# Shaping a minibinder for DinB, mutation by mutation

The target is the damage-inducible protein DinB from Bacteroidota, or possibly a single domain of it.

Target sequence: MALGISMAAELKHEASNTRKILSRIPGEHFEWRPHEKSMAAGRLASHIAELTQWAGLIINMPEFDFAKTPLNRCKAADTKELLDFFEQNLEQAIATLQAATDEVLNENWILRRGEIVVVNLPKKVALRSMLMNHIIHHRGQLSVYLRLLNIPVPGMYGPSADEK

The site combines helices, strands and loops. The target's helices supply histidines H47, H134 and H138, along with R43, S129 and M130. Its strands contribute R113 and a largely hydrophobic stretch from I116 to P122, while F66 sits in a loop.

The starting minibinder has 82 residues and no reliably predicted position on the target.

Starting sequence: DDDDDDDDDDDDDDAELLRQLRAVLDVIKELFEENGGHLNEDDRDFLSWVIDIFFQQFLSHGGSSLSEAVARELASIIALVF

Folding the sequences together gives this model.
């Protein structure tokens, strides 16, 4: 099985869990944070929704210069806008992964800031770190936010105390 | 025989690794200056990700042969960000 098809299937499967947890944060809690040094709940949820953009930025481009090109930020004011942003970028990410050949995914990708190259590694490695693993990491953080807000935590890889 | 040529390549690899570490330090300094001596949460998360990728590259590349200069620059990056 081509790696792009395998990663697309993985992302689609994980998206069902990601969608569940993003749906739980209501807009009135978007400014809440567990600590002054932590992301606000809405910012963290929006950050998760933004991560699927990296599929196209890695696969379709030889480089990304974060001095020149800002990431398209999720400016959702409520849960519906958040999920709409997530679903649009998810659809594009899945299609991009499905179309990617192993030859493309073995090509190097450059992350730079102006003239300074900070990362030069195969696209498949960047996708694993920046997209796949990154979503899981922040999703784990968001589940703790839900618990602290007394919002029921969804079952993901098994039941939770709130979902048998 | 050809192992000696590989040893010479190790010295060139250390110089390149050192240049890359200094590039990462320069980016961190620029982001600090742009944010008035503070990192916003998006930049901190992004930098943590960049530093993690960079460490994975170094661990794979540098193995048991990291030079003292490379190790010192790594320590500087860790102290500055974490």
């Amino acid at each position: 099985m081509a790696l792009g098809i395998s990663m697309a299937a993985e992302l689609k499967h994980e998206a069902s869990n990601t969608r569940k947890i993003l749906s739980r944060i209501p807009g009135e809690h978007f400014e809440w944070r567990p600590h002054e040094k932590s992301m606000a709940a809405g910012r963290l949820a929006s950050h998760i929704a933004e991560l699927t953009q990296w599929a196209g930025l890695i696969i379709n481009m030889p480089e990304f210069d974060f001095a020149k090109t800002p990431l398209n930020r999720c400016k959702a004011a409520d849960t519906k806008e958040l999920l709409d942003f997530f679903e649009q970028n998810l659809e594009q990410a899945i299609a991009t992964l499905q179309a990617a050949t192993d030859e493309v995914l073995n090509e190097n990708w450059i992350l730079r800031r102006g003239e300074i190259v900070v990362v030069n590694l195969p696209k498949k490695v960047a996708l694993r770190s920046m997209l796949m693993n990154h979503i899981i990491h922040h999703r784990g953080q968001l589940s703790v936010y839900l618990r602290l807000l007394n919002i029921p935590v969804p079952g993901m890889y098994g039941p939770s105390a709130d979902e048998k | 025989d050809d192992d000696d040529d590989d040893d010479d390549d190790d010295d060139d690899d250390d110089a390149e690794l050192l240049r890359q570490l200094r590039a990462v330090l320069d980016v961190i300094k620029e982001l600090f200056e742009e944010n008035g001596g503070h990192l916003n949460e998006d930049d901190r998360d992004f930098l943590s990700w960049v530093i993690d990728i960079f460490f994975q590259q170094f661990l794979s590349h540098g193995g048991s042969s990291l030079s003292e200069a490379v190790a010192r620059e790594l320590a500087s990056i860790i102290a500055l960000v974490f």

Every structure and every effect on binding described here is computed, with nothing measured in the lab. Each step mutates the binder and compares the result with the parent, meaning the best design so far.

## Step 1: D52N

Q: D52 sits in the binder's helix 2, with no contacts we can assign yet. What happens when it becomes asparagine?

A: The mutation is predicted to be harmless, but brings no gain. Removing the charge while keeping the shape leaves the binder's position uncertain, and the parent stays.

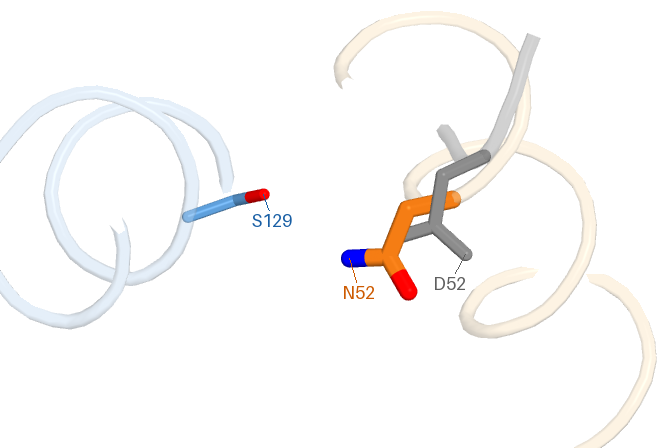
D52N near target S129, with the old side chain gray, the new one orange and target residues blue. In every panel, a dashed line is a polar contact in that particular model; the discussion ignores those that don't recur across predictions.

## Step 2: E41A

Q: Binder E41, also in helix 2, has no known partner. What does trimming it to alanine do?

A: The modelled interaction is essentially unchanged. Losing this long acidic side chain does not settle the binder's placement, and the mutation is not kept.

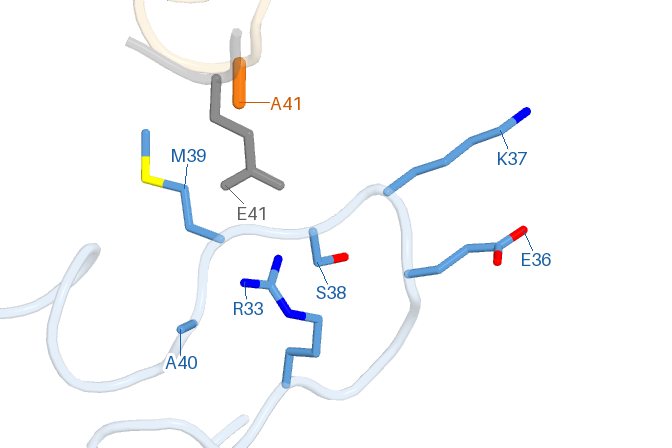
E41A with target R33 and the stretch from E36 to A40.

## Step 3: R44E/I53V/Q57R

Q: These helix 2 mutations reverse one charge, shorten a hydrophobic side chain and add a positive charge, all where contacts are unknown. How do they fare?

A: Together they are predicted to impair binding. With the binder still unplaced, none can be singled out, and all are dropped.

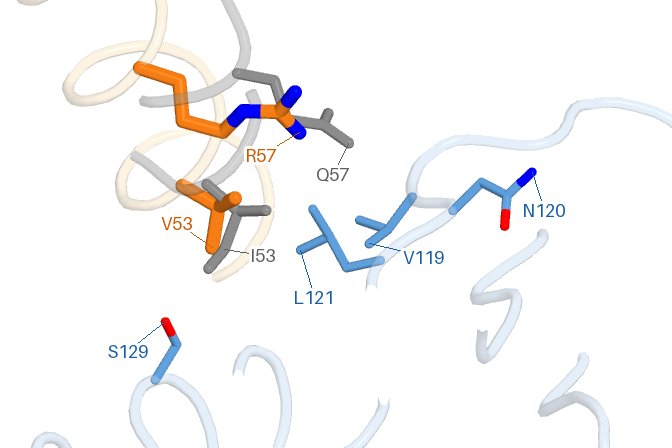
I53V and Q57R with target V119, N120, L121 and S129.

## Step 4: L31Y

Q: Binder L31 lies in helix 1, its target neighbors undetermined. How does tyrosine do there?

A: The modelled interface deteriorates, so leucine stays. Tyrosine is bulkier and more polar, but there is no trustworthy arrangement to show whether either property matters.

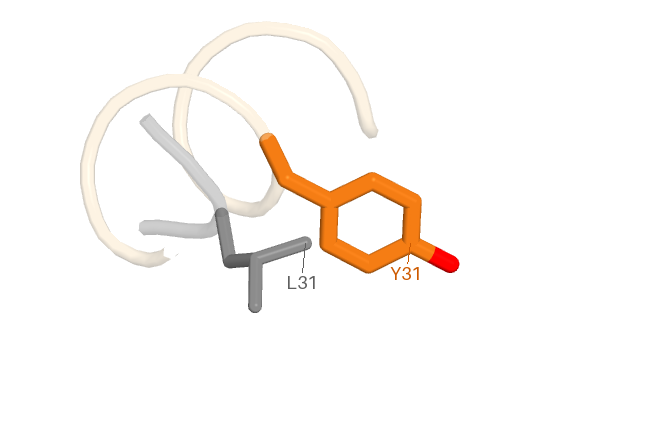
L31Y, with the old binder laid onto the new pose and no target residue close enough to draw.

## Step 5: F46K/I53V

Q: Neither of these hydrophobic helix 2 residues has an established contact. What if one becomes lysine and the other valine?

A: The pair is predicted to weaken binding and is discarded. Placement remains unresolved. Trading an aromatic ring for a charge is the more drastic change, but I53V also appeared in step 3 and could contribute.

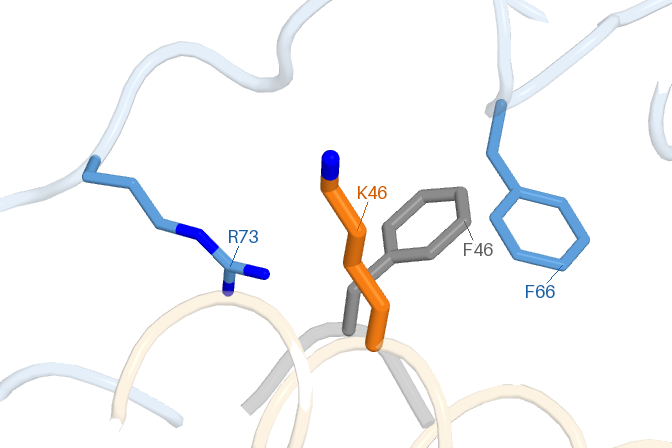
F46K with target F66 and R73, the old binder laid onto the new pose.

## Step 6: E34Q

Q: Binder E34, in helix 1, has no identifiable partner so far. Does swapping its acid for an amide matter?

A: Yes, it is predicted to be harmful, and glutamate stays. The two are similar in size, so the lost charge may be responsible, though no dependable contacts confirm it.

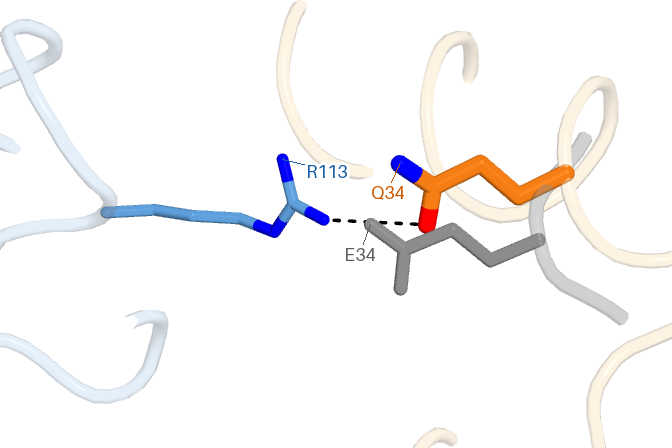
E34Q beside target R113.

## Step 7: V27I

Q: What binder V27 touches from helix 1 is still unclear. What does one extra carbon do?

A: The modelled interaction gets weaker, and valine is retained. The position may be particular about shape, but that is a guess while the binder's location is uncertain.

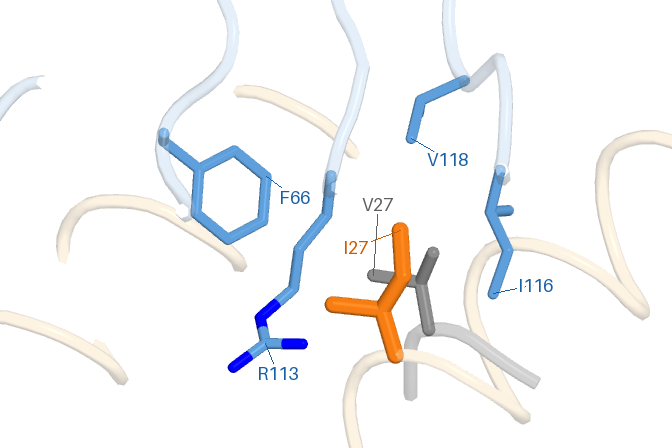
V27I among target F66, R113, I116 and V118.

## Step 8: A23P/E34V

Q: Both helix 1 positions lack assigned contacts. How do proline and valine compare with the parent's residues?

A: They are predicted to impair binding and are left behind. No convincing pose emerges. Proline may disrupt the helix, and valine removes the same charge as step 6, so either could be responsible.

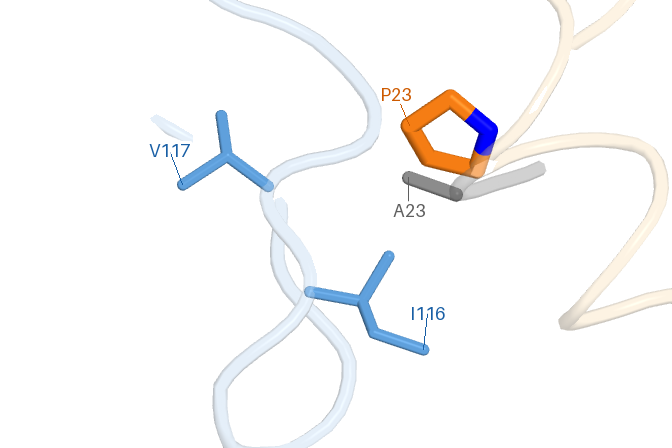
A23P near target I116 and V117.

## Step 9: E34D/D42W/F46A

Q: With contacts still unknown, this step shortens an acid in helix 1, then adds one aromatic side chain and removes another in helix 2. What follows?

A: The modelled interface deteriorates, and the parent stands. The variant cannot be placed reliably either, so the effects cannot be separated.

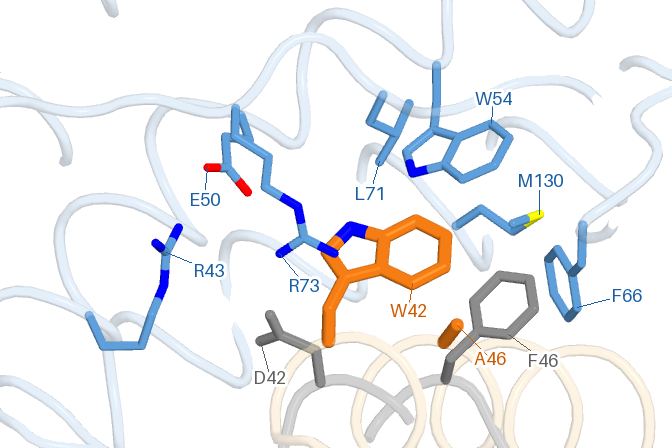
D42W and F46A with target residues including R43, W54, F66, R73 and M130.

## Step 10: Q20M

Q: Binder Q20, in helix 1, has no defined partner. What happens with hydrophobic methionine in its place?

A: It is predicted to improve binding, and this design becomes the parent. The binder now takes a well-defined position on DinB. Yet M20 makes no consistent contact with the target, so contacts do not explain the gain.

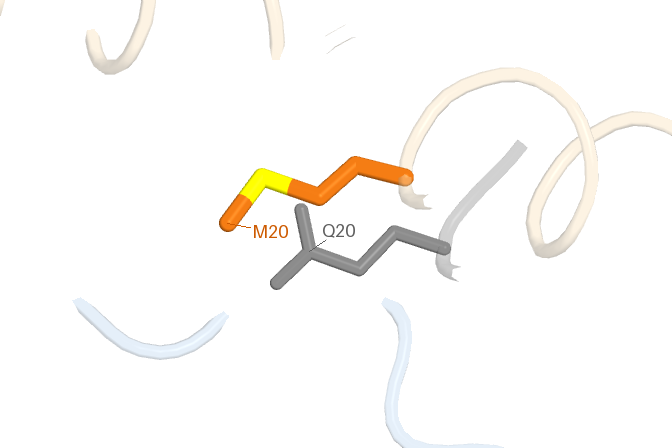
Q20M, with no target residue close enough to draw.

## Step 11: E41L/D45L/V50F

Q: In helix 2, binder E41 forms a salt bridge with target R33 and leans on M39. Binder D45 touches target M39 and H47 and hydrogen-bonds to H47, H134 and H138, while binder V50 meets target V118. How does a more hydrophobic set fare?

A: It is predicted to weaken binding drastically and is rejected. The defined pose disappears. Leucine cannot reproduce D45's hydrogen bonds, a plausible cause, though the other mutations may share the blame.

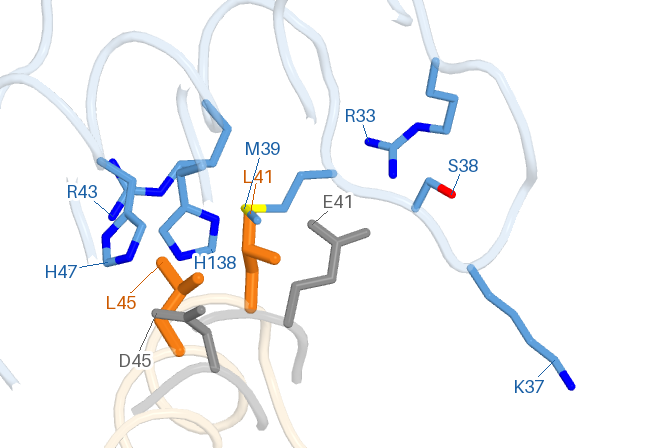
D45L and E41L with target residues including R33, M39, H47 and H138.

## Step 12: V50L

Q: Binder V50 rests against target V118 from helix 2. What does a longer aliphatic side chain do?

A: The modelled interaction holds about level, and the parent stays. L50 meets the same V118, while binder D52 loses a hydrogen bond to target S129. Leucine apparently fits without reaching anything new.

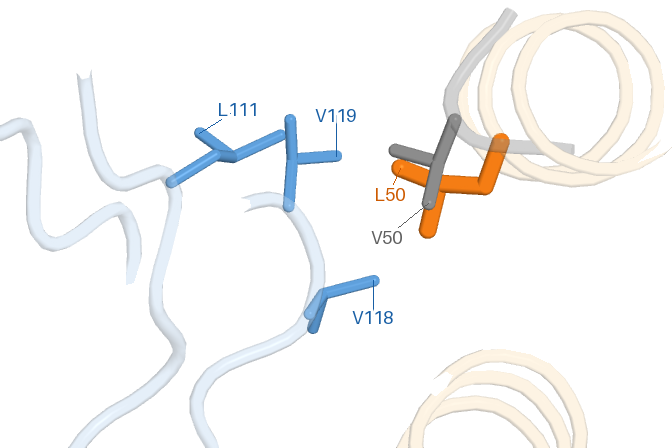
V50L with target L111, V118 and V119.

## Step 13: D26I

Q: From helix 1, binder D26 only grazes target I116. How does isoleucine compare?

A: Predicted binding hardly changes, so aspartate stays. I26 does sit more fully against I116, a natural hydrophobic pairing, but that contact seems to add little.

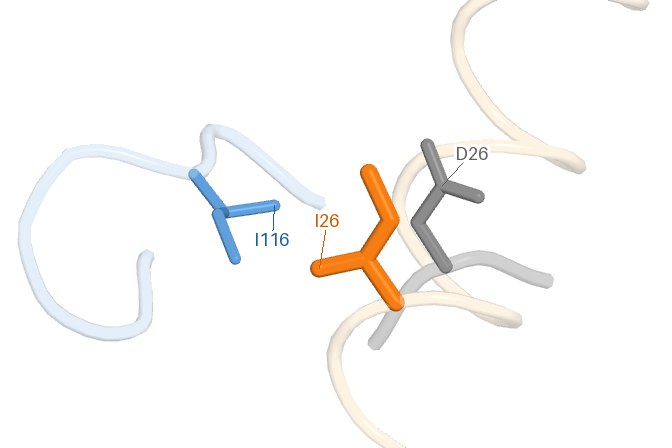
D26I beside target I116.

## Step 14: V27Q/Q57L

Q: Binder V27, in helix 1, nestles against target F66, R113 and I116. Binder Q57, in helix 2, touches target L121. What if the first turns polar and the second hydrophobic?

A: The combination is predicted to be harmful and is dropped. The binder loses its clear placement. Given step 7, position 27 may need a side chain that is both small and nonpolar, although Q57L could also contribute.

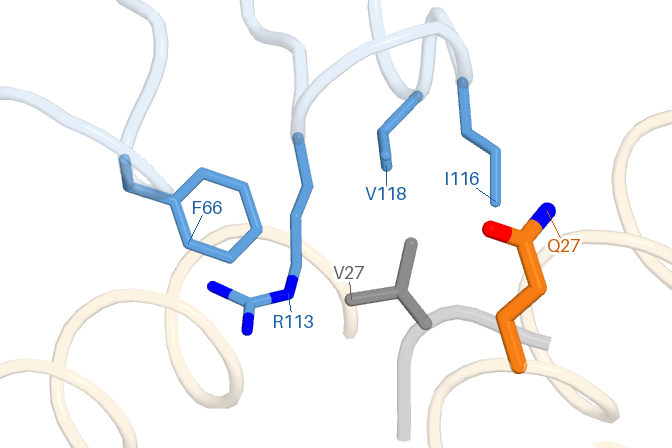
V27Q with target F66, R113, I116 and V118, the variant laid onto the earlier design's pose.

## Step 15: V24I

Q: Binder V24, in helix 1, just brushes target V118. What comes of lengthening it?

A: The mutation is predicted to be neutral and is not adopted. I24 still only skims V118. Binder R19 gains a hydrogen bond to that residue's backbone, but the binder's E41, D45 and I53 lose their links to target R33, H138 and L121, respectively. These shifts may offset each other.

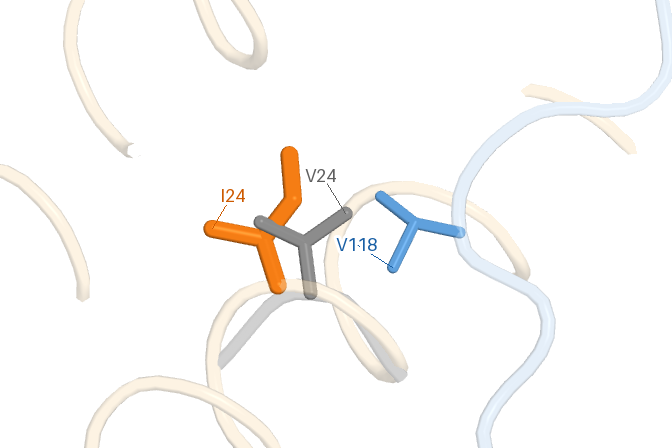
V24I beside target V118.

## Step 16: L31D/D42Y/D45L

Q: Binder L31 lightly touches target R113 from helix 1. In helix 2, binder D42 forms salt bridges with target R43 and R73, and binder D45 bonds to the target's histidines. What is the effect of replacing all three?

A: The modelled interaction gets much weaker, and the parent stays. The pose is no longer dependable. Removing helix 2's acids probably costs important polar contacts. D45L also featured in step 11's large setback, which is suggestive, but it is not tested alone.

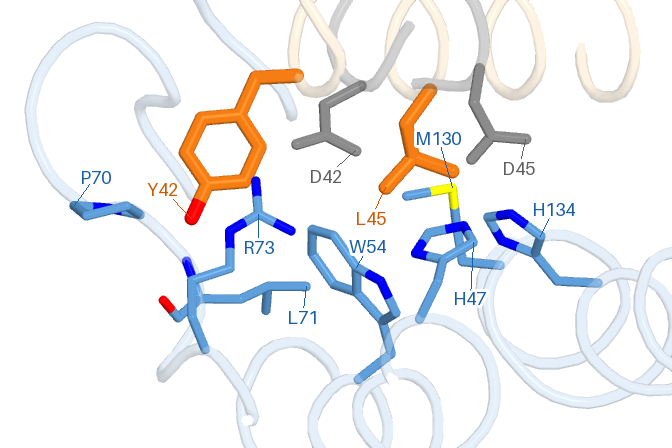
D45L and D42Y with target residues including H47, W54, R73 and H134, the variant laid onto the earlier design's pose.

## Step 17: W49V/Q57Y/I78E

Q: In helix 2, binder W49 lies against target M130 and H134, hydrogen-bonding to the latter, and binder Q57 touches target L121. Binder I78, in helix 3, has no lasting target contact. How does this trio fare?

A: It is predicted to strengthen binding greatly and becomes the parent. V49 gives up the hydrogen bond but contacts target S129, M130 and H134. Y57 spreads across target L121, P122 and V125, while E78 makes no regular contact.

Elsewhere, binder M20 now reaches target L121, binder I53 trades L121 for target A126, and binder V50 leaves target V118. Valine may let helix 2 seat better while tyrosine covers a hydrophobic patch, but no mutation can be credited individually.

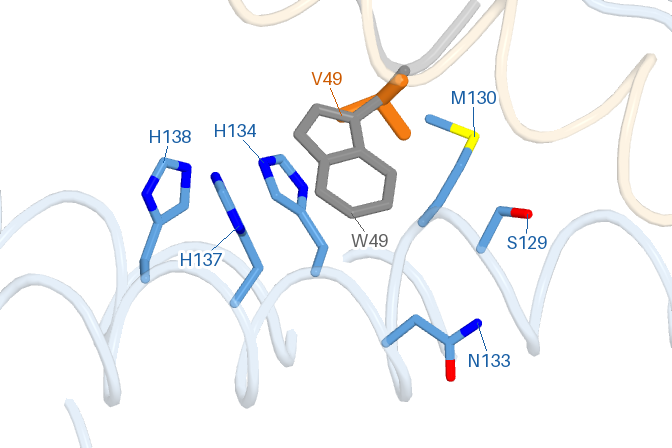
W49V with target S129, M130, N133, H134, H137 and H138.

## Step 18: A23G/I53M

Q: Binder A23, in helix 1, skims target I116, V117 and V118. Binder I53, in helix 2, contacts target V119, A126, S129 and M130. What do glycine and methionine do?

A: The modelled interface improves, and both are kept. G23 makes the same faint contacts. M53 stays against V119, A126 and M130, and its backbone hydrogen-bonds to S129.

Binder M20, V24 and V27 all settle onto target V118, while binder R19 loses a hydrogen bond to target V117's backbone. Glycine may let helix 1 approach more closely, or flexible methionine may fit better. The pair does not tell us which.

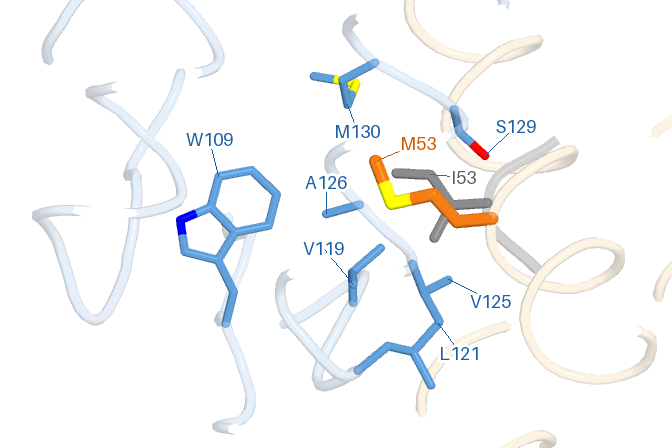
I53M with target residues including V119, A126, S129 and M130.

## What DinB wants from a binder

The best design carries Q20M/A23G/W49V/I53M/Q57Y/I78E. It has a confidently modelled interface and is predicted to bind far better than the start.

Final sequence: DDDDDDDDDDDDDDAELLRMLRGVLDVIKELFEENGGHLNEDDRDFLSVVIDMFFQYFLSHGGSSLSEAVARELASIEALVF

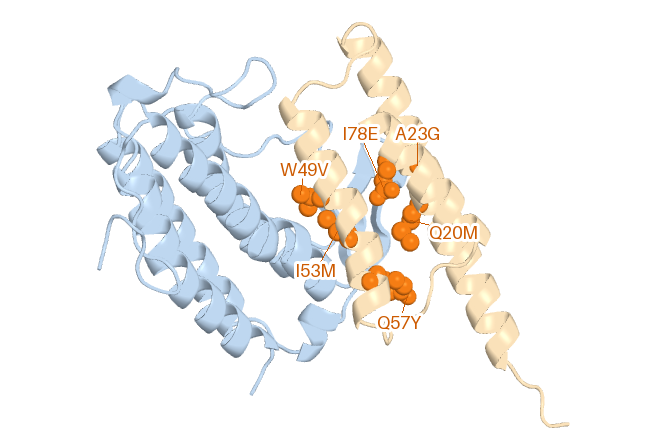
The whole final complex, with the target pale blue, the binder pale orange and side chains that differ from the start as orange spheres.

The predictions favor a nonpolar face on helix 1 against the target's strands. Binder M20 covers target V118 through L121, and binder V24 and V27 also meet V118, with V27 reaching target F66, R113 and I116. Glycine at position 23 accompanies this fit.

On helix 2, they favor aromatic side chains flanking aliphatic ones. Binder F46 contacts target W54, F66, L111 and M130, and binder Y57 covers target L121, P122 and V125. Between them, compact V49 and flexible M53 gather around target M130. Support for these choices comes from combined mutations.

Acids supply the polar anchors in the model. Binder D45 hydrogen-bonds to target H47, H134 and H138, binder D42 pairs with target R43, and binder E30 and E34 pair with target R113. Binder D52 adds a hydrogen bond to target S129.

The predictions argue against neutralizing E34, enlarging V27 or putting tyrosine at position 31, though those single mutations are tested before the binder has a defined pose. Combinations that remove D45 fare especially poorly, and those that replace D42 or F46 also lose ground. Extra hydrophobic bulk at binder positions 24, 26 or 50 brings no predicted gain.